# Side-chain swaps in a nanobody against a RelE/ParE family toxin

The target is a type II toxin-antitoxin system RelE/ParE family toxin from Sphaerotilaceae.

Target sequence: MTPKYTVTLLQEAVEDLRRLEDFSIERELASETPDWTNPQRALDAIREGMRLLSWSPFTCRRAELGNGRSRELIVPFGGTGYIVLFEIVGDHVIVGAVRHQREEDYRH

Starting nanobody, numbered sequentially along the chain rather than by an antibody scheme: EVQLVESGGGQVETGGSLRLSCQASGSLDSIKVMAWFRQRPGKEREFVATILISKGITTYGSSVKGRFTISRDNAKSTVYLQMNSLKPEDTAVYYCYALLFGGNSWGQGTQVTVSS

Folding the sequences together gives this model.
Amino acid sequence: MTPKYTVTLLQEAVEDLRRLEDFSIERELASETPDWTNPQRALDAIREGMRLLSWSPFTCRRAELGNGRSRELIVPFGGTGYIVLFEIVGDHVIVGAVRHQREEDYRH
Amino acid sequence: EVQLVESGGGQVETGGSLRLSCQASGSLDSIKVMAWFRQRPGKEREFVATILISKGITTYGSSVKGRFTISRDNAKSTVYLQMNSLKPEDTAVYYCYALLFGGNSWGQGTQVTVSS
């Protein structure tokens, strides 16, 4: 039986999700052919990735930053993707940040 | 979750006008974006107009710019699409769309038919 982990988002990660959605809204406002399902679809992809961490969080690679305990999940979306940064503590997965793969997020 | 109900569709002659309404359940305060899309016969659903609820910023598809106007009435939790100078190619099912944080909703659609 595969171990299950409880996935918990720190407030900073929740705020990252809000900023990512706002960024997606602004991108669609600037588009000549907006697809207003994209902001929700992006968040849904991230949520599905985080849900999967409850099953196999150790299969994610270690992040380059941190003290060797941080890991990252790459979430593909469209031609780009998102990075979910987390740590495993006991039977918990603690998500501390979410960022766009091609952009620096200075609010980690 | 927000429910959206469109109304105001119907049949109109070329050059005529219609106003579509989309009423949201509850307050518009929880909604970030309201938009109209349409699906013409045999075509994919396409963008028509957007309003950013907090700032009132509007955008339009190139085929309707100058003829259609999106607006809102916060007191009635309603967004409107005023359609002027209608053409047969505007014949479509028009759908209201709302984007909230972490969620979205579509209305059921209302038919607009523009006859020559």

All structures and binding effects here are model predictions, not experimental findings.

## V33G/L100I

Does V33G/L100I improve complementarity with the target? No, predicted binding worsens. The swaps remove a side chain from the nanobody's CDR1 loop and move a branch point in CDR3. Neither the start nor the mutant docks reliably, so contacts cannot explain the difference.

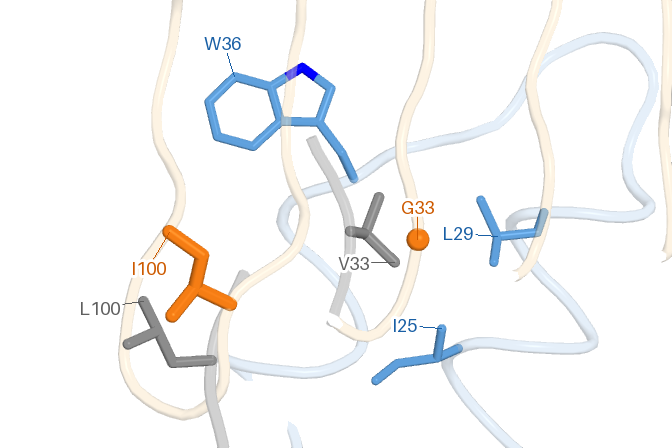
V33G/L100I near target Ile25, Leu29 and Trp36, with old side chains in gray, new ones in orange and target residues in blue. Each close-up shows one of several predicted models, with close polar atoms joined by dashes; the text goes by what most predictions agree on, which may be fewer bonds.

## Y97F/G102P

What is the verdict on Y97F/G102P? Detrimental, the model says. CDR3 loses a hydroxyl and trades a flexible glycine for a rigid proline, but the binding position remains uncertain.

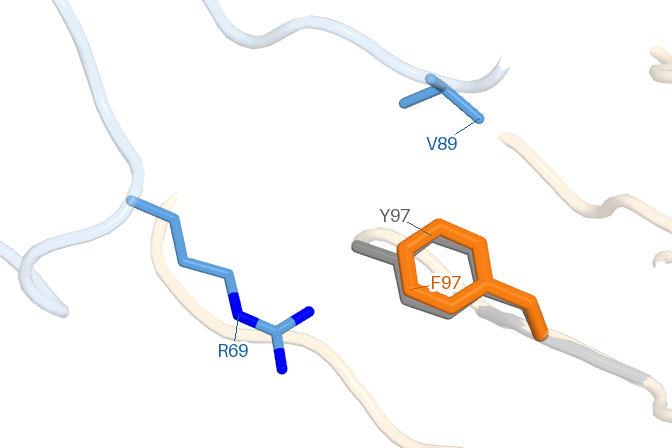
Y97F with target Arg69 and Val89, the old binder laid onto the new pose.

## A35T/L99D

Could A35T/L99D give the binder a tighter hold? No, a looser one is predicted. Polar groups replace hydrocarbon side chains in CDR1 and CDR3, again with no trustworthy complex to interpret. The start remains the incumbent.

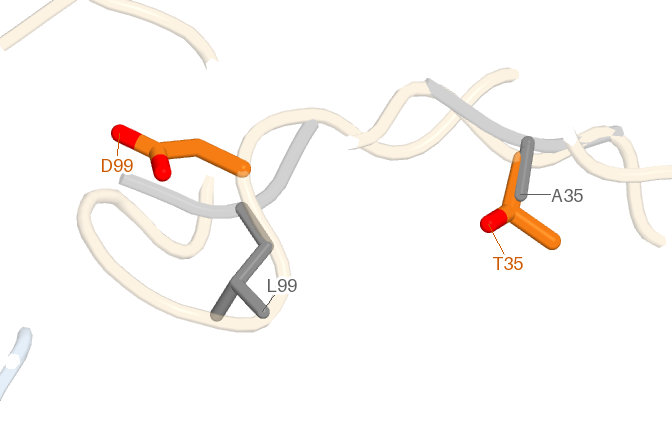
A35T/L99D, the old binder laid onto the new pose, with no target residue close enough to draw.

## F101W/G103S

Does F101W/G103S make a better fit? Yes, predicted binding improves, and a well-defined pose appears. In CDR3, Trp101 lies against the target's helical Leu17, Arg18, Glu21 and Leu43, while the backbone of Ser103 hydrogen-bonds to target Gln40.

Tryptophan's larger ring plausibly covers both the leucines and the hydrocarbon stems of the charged residues, though the swaps share the credit. This mutant becomes the incumbent.

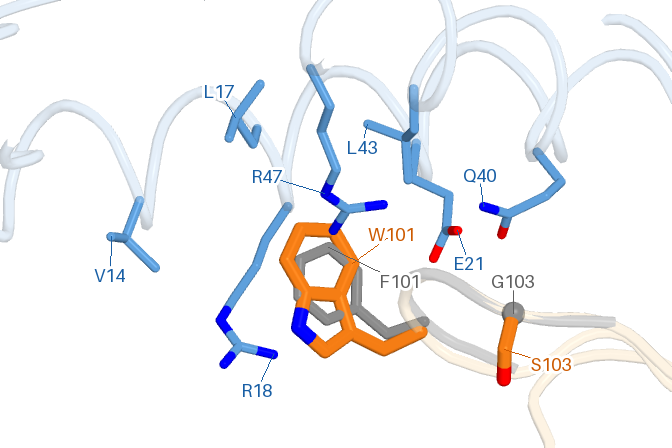
F101W/G103S with target Leu17, Arg18, Glu21, Gln40 and Leu43.

## G56D/G102N

How does G56D/G102N fare? It is predicted to be beneficial. The backbone of the binder's Gly102 hydrogen-bonded to target Glu21 and Gln40. Asn102 keeps the backbone bond to Glu21, also bonds to Gln40, and adds packing against target Leu43.

A short amide seems suited to this partly polar, partly greasy spot. Position 56 in CDR2 makes no lasting contact before or after, although it could act indirectly. Both swaps carry forward.

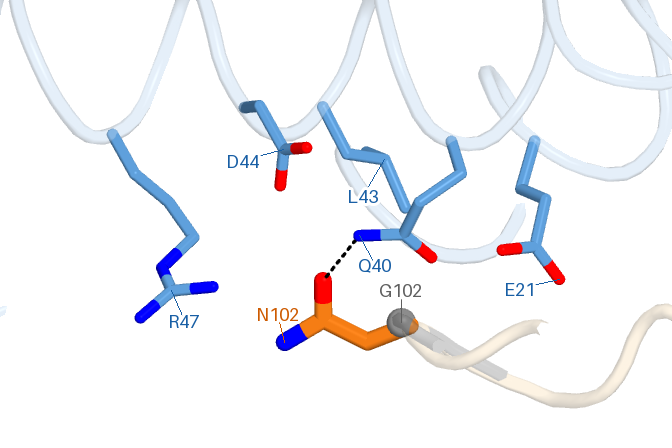
G102N with target Glu21, Gln40, Leu43 and Arg47.

## K32L/N104T

Could K32L/N104T tighten the hold? No, the modelled hold is far looser, with no reliable pose. In the incumbent, CDR1's Lys32 forms salt bridges with target Glu21 and Asp22 and rests against Ile25, while CDR3's Asn104 leans on target Gln40. Leucine cannot pair with those acids, a likely cost, though threonine may contribute.

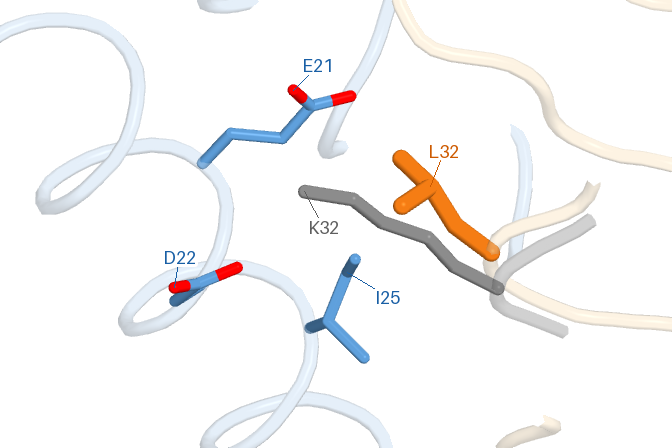
K32L with target Glu21, Asp22 and Ile25.

## K32R/N104H

Does K32R/N104H improve complementarity? No, predicted binding worsens sharply and the docking becomes uncertain. Arginine keeps the positive charge, so charge alone does not protect this mutant. Its broad tip may fit the target's acid pair less well than lysine's, or histidine may be awkward beside target Gln40.

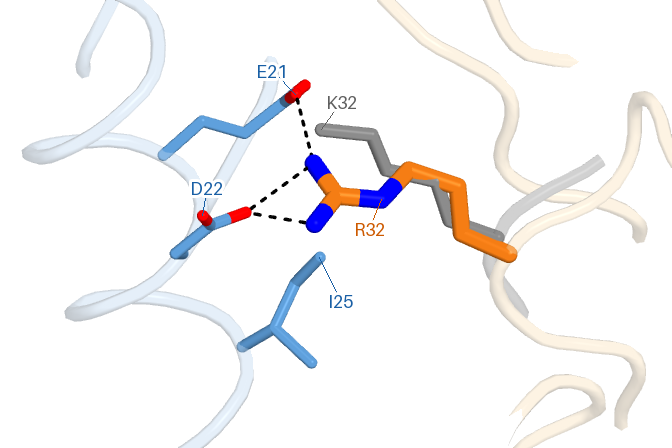
K32R with target Glu21, Asp22 and Ile25.

## N102G/S103G

And the verdict on N102G/S103G? Strongly detrimental in the model. The binder's backbone still bonds to target Glu21 from position 102 and to Gln40 from 103, but Asn102's bond to Gln40 and its packing on Leu43 are gone. Adjacent glycines may also make CDR3 costlier to hold in shape.

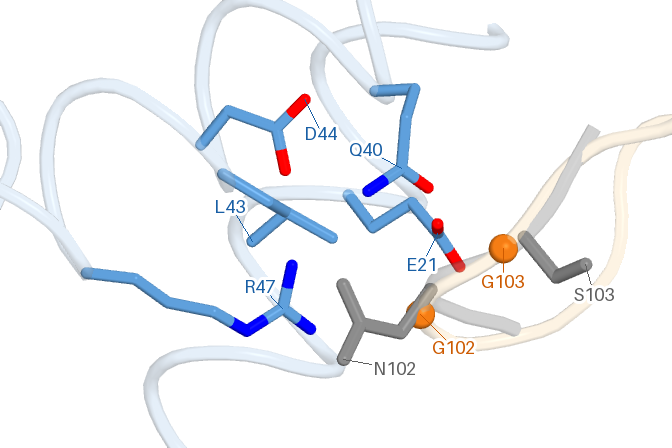
N102G/S103G with target Glu21, Gln40 and Leu43.

## K32I/L52W

Could K32I/L52W strengthen the grip? No, a much weaker grip is predicted, without a dependable pose. Isoleucine cannot make Lys32's salt bridges. In CDR2, Leu52 only grazed target Ile25 and Leu29, but that need not mean there is room for tryptophan.

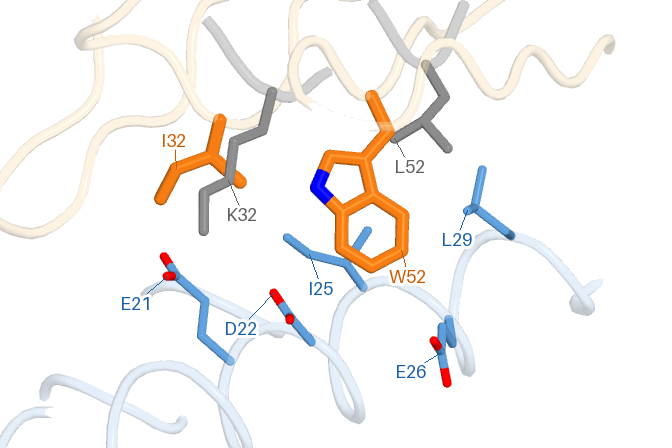
K32I/L52W with target Glu21, Asp22, Ile25 and Leu29.

## A35M/N102V

Does A35M/N102V fit the target better? No, computed binding is far worse, and the model cannot place the mutant with confidence. The binder's Ala35 just brushed target Trp36, where methionine may be too long. Valine also lacks the amide that Asn102 offers target Gln40.

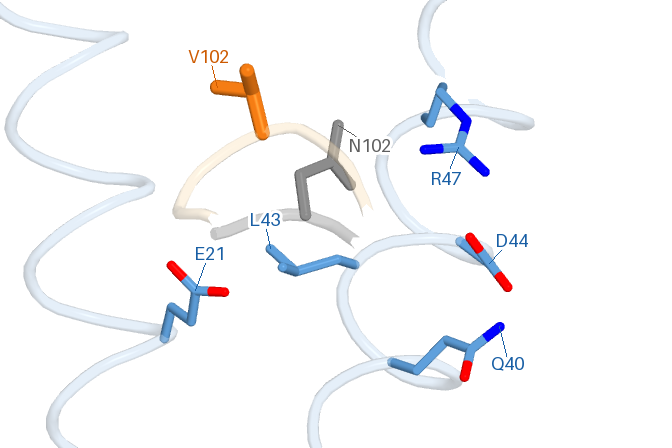
N102V with target Glu21, Gln40 and Leu43.

## A35V/L100N/N104S

What is the verdict on A35V/L100N/N104S? Detrimental by prediction, although the pose survives. The binder's Val35 packs against target Trp36 more fully than alanine did. Asn100 skims target Glu21, as leucine did, and now Gln40 too, while Ser104 keeps the contact with Gln40. These contacts do not explain the decline.

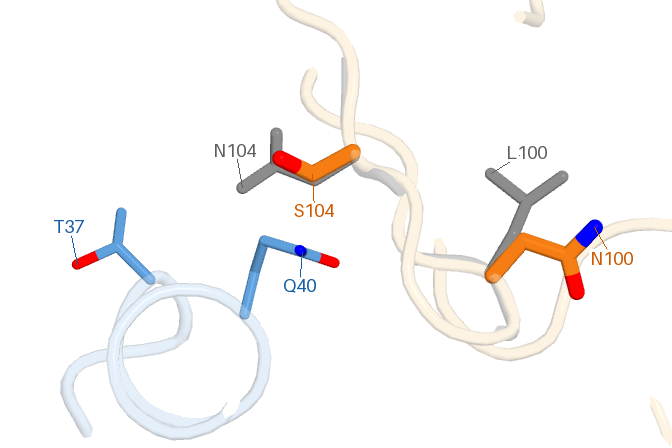
L100N/N104S with target Thr37 and Gln40.

## W101R/N102G

Could W101R/N102G give a tighter hold? No, the predicted hold is far looser. The binder's Arg101 makes salt bridges with target Glu21 and Asp22, bonds to the backbone of Arg18, and still packs on Arg18 and Glu21. However, Trp101's contacts with Leu17 and Leu43 vanish. Gly102 bonds to Glu21 and Gln40 through its backbone but also leaves Leu43 uncovered.

The binder's Lys32 loses its bridge to Glu21 as well. The arginine seems to compete for an acid that already had a partner, while hydrophobic packing is given up.

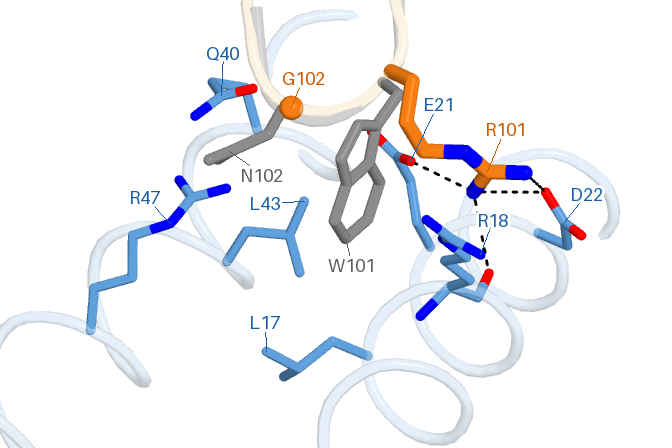
W101R/N102G with target Leu17, Arg18, Glu21, Asp22, Gln40 and Leu43.

## A35G/L52H/I57L

Does A35G/L52H/I57L improve the fit? No, predicted binding falls steeply, leaving no convincing pose. Glycine removes the methyl group beside target Trp36, and histidine brings a ring to the spot near target Ile25 and Leu29. CDR2's Ile57 had no consistent contact, so the other swaps are the more obvious suspects.

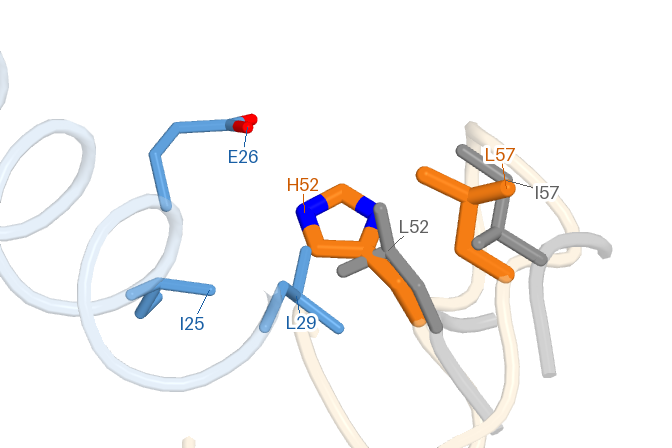
L52H/I57L with target Ile25, Glu26 and Leu29.

## L52K/K55R/Y97I

How does L52K/K55R/Y97I fare? The model finds it strongly detrimental and cannot settle on a pose. The binder's Tyr97 hydrogen-bonded to the backbone of target Trp36 and packed against Trp36 and Thr37. Isoleucine has neither its hydroxyl nor its reach. Lys52 also puts a charge beside a hydrophobic patch, while Lys55 had no regular partner to lose.

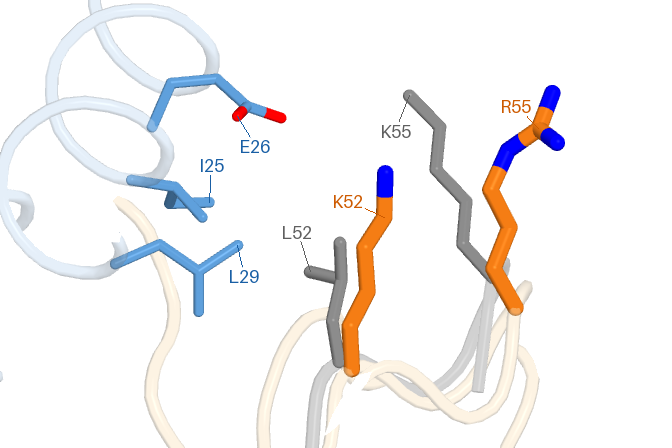
L52K/K55R with target Ile25, Glu26 and Leu29, the mutant laid onto the incumbent's pose.

## V33Y/W101E

Could V33Y/W101E hold the target more tightly? No, a far looser hold is expected, and the pose becomes unreliable. CDR1's Val33 sat against target Ile25 and Trp36, where tyrosine may be too bulky. Glutamate replaces Trp101's broad ring with a negative charge near target Glu21, probably adding repulsion to lost packing.

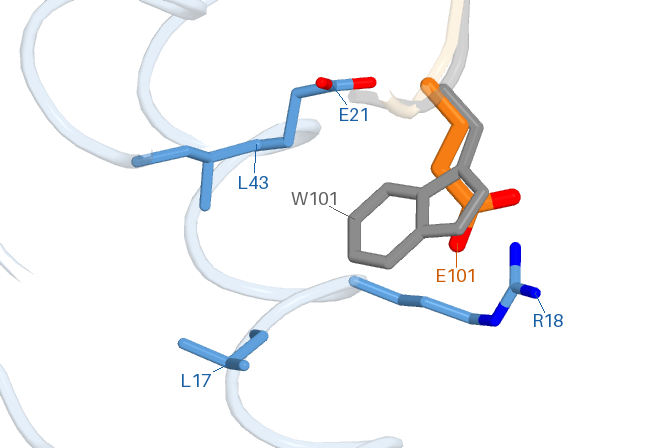
W101E with target Leu17, Arg18, Glu21 and Leu43, the mutant laid onto the incumbent's pose.

## M34V/L52N/N104D

Does M34V/L52N/N104D improve complementarity? Yes, predicted binding improves. The binder's Asn52 packs against target Leu29, which leucine only grazed, and its unchanged Lys55 gains a salt bridge to target Glu26. Asp104 keeps the contact with target Gln40, and CDR1 position 34 still has no persistent contact.

Compact asparagine may let CDR2 settle against the helix in a way that tryptophan, histidine and lysine did not, but no swap is isolated here. All three enter the new incumbent.

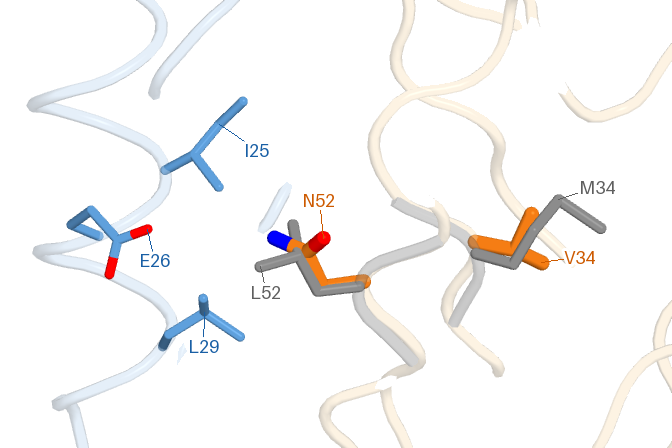
M34V/L52N with target Ile25, Glu26 and Leu29.

## A35Y/N52Y/L99N

What is the verdict on A35Y/N52Y/L99N? Strongly detrimental in the prediction, with no secure pose. The binder's Ala35 and Asn52 already pack against target Trp36 and Leu29 respectively, so tyrosines probably crowd them. CDR3's Leu99 lay against target Ile25 and Pro39, a nonpolar surface with little to offer an amide.

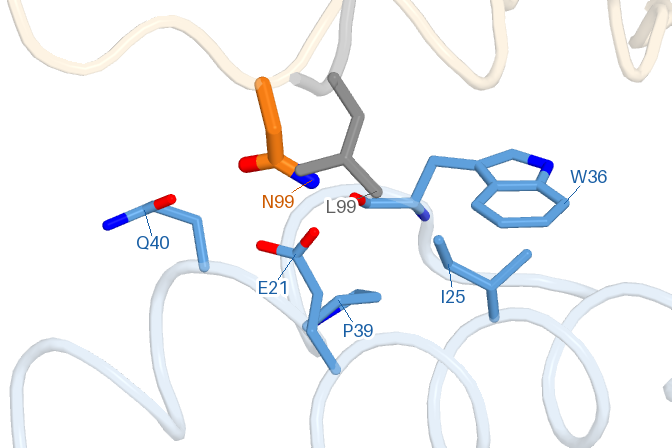
L99N with target Ile25, Trp36 and Pro39, the mutant laid onto the incumbent's pose.

## A35G/L100S

Could A35G/L100S firm up the hold? No, the computed hold is much looser and the placement uncertain. Glycine gives up the binder's Ala35 contact with target Trp36. Leu100 hardly touched target Glu21, so any cost of serine may come through CDR3's own shape.

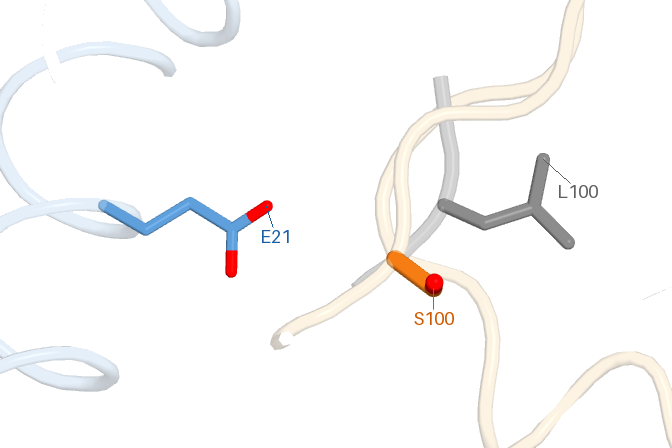
L100S with target Glu21.

## A35V/D104N

Does A35V/D104N make a better interface? No, predicted binding is far worse. The binder's positions 35 and 104 still pack on target Trp36 and Gln40 respectively, but its Tyr97 and Trp106 both lose contact with target Thr37. Valine's extra bulk may shift that target loop, or Asp104's charge may matter. The paired swaps leave this unresolved.

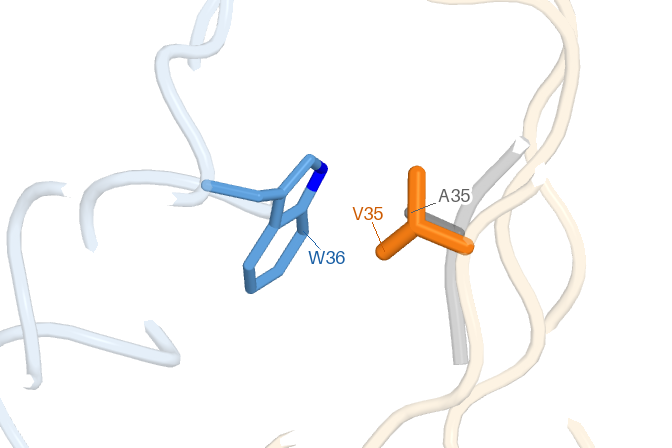
A35V with target Trp36.

## What this target wants

The best design combines M34V/L52N/G56D/F101W/G102N/G103S/N104D. It has a confidently modelled interface and is predicted to bind far better than the start.

Its sequence: EVQLVESGGGQVETGGSLRLSCQASGSLDSIKVVAWFRQRPGKEREFVATINISKDITTYGSSVKGRFTISRDNAKSTVYLQMNSLKPEDTAVYYCYALLWNSDSWGQGTQVTVSS

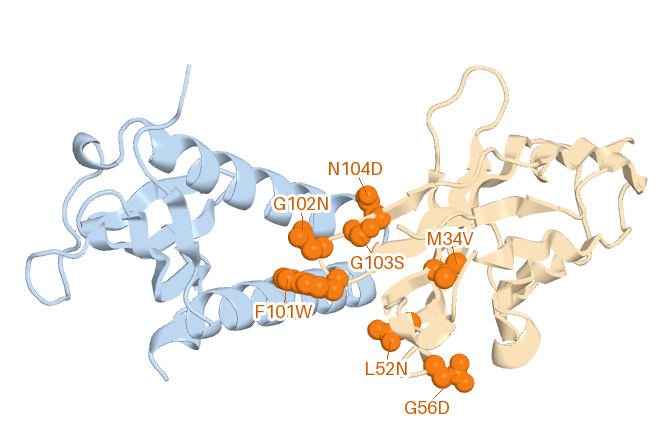
The final complex, with the target in pale blue, the binder in pale orange and side chains that differ from the start as orange spheres.

On the target's helices, the predictions favor a broad aromatic at binder position 101, where tryptophan covers Leu17, Arg18, Glu21 and Leu43. Next door they favor a short amide: Asn102 bonds to target Glu21, Gln40 and Arg47 and packs on Leu43. The binder's Ser103 and Asp104 also meet Gln40. Lysines suit the acids, with binder Lys32 facing target Glu21 and Asp22, and Lys55 facing Glu26. Compact Asn52 meets target Leu29, and hydrophobic Leu99 covers Ile25 and Pro39.

Around the target's Trp36, the predictions favor keeping the binder's small Val33 and Ala35, the hydrogen-bonding Thr50 and Tyr97, and the framework rings Phe37 and Phe47. Framework Trp106 joins Tyr97 against target Thr37.

They disfavor replacing the binder's Lys32, even with arginine, making Ala35 larger or smaller, and putting rings or long side chains at 52. Charge at 101 and glycine or valine at 102 also fare poorly. Since every mutant combines swaps, these preferences are inferences from recurring patterns.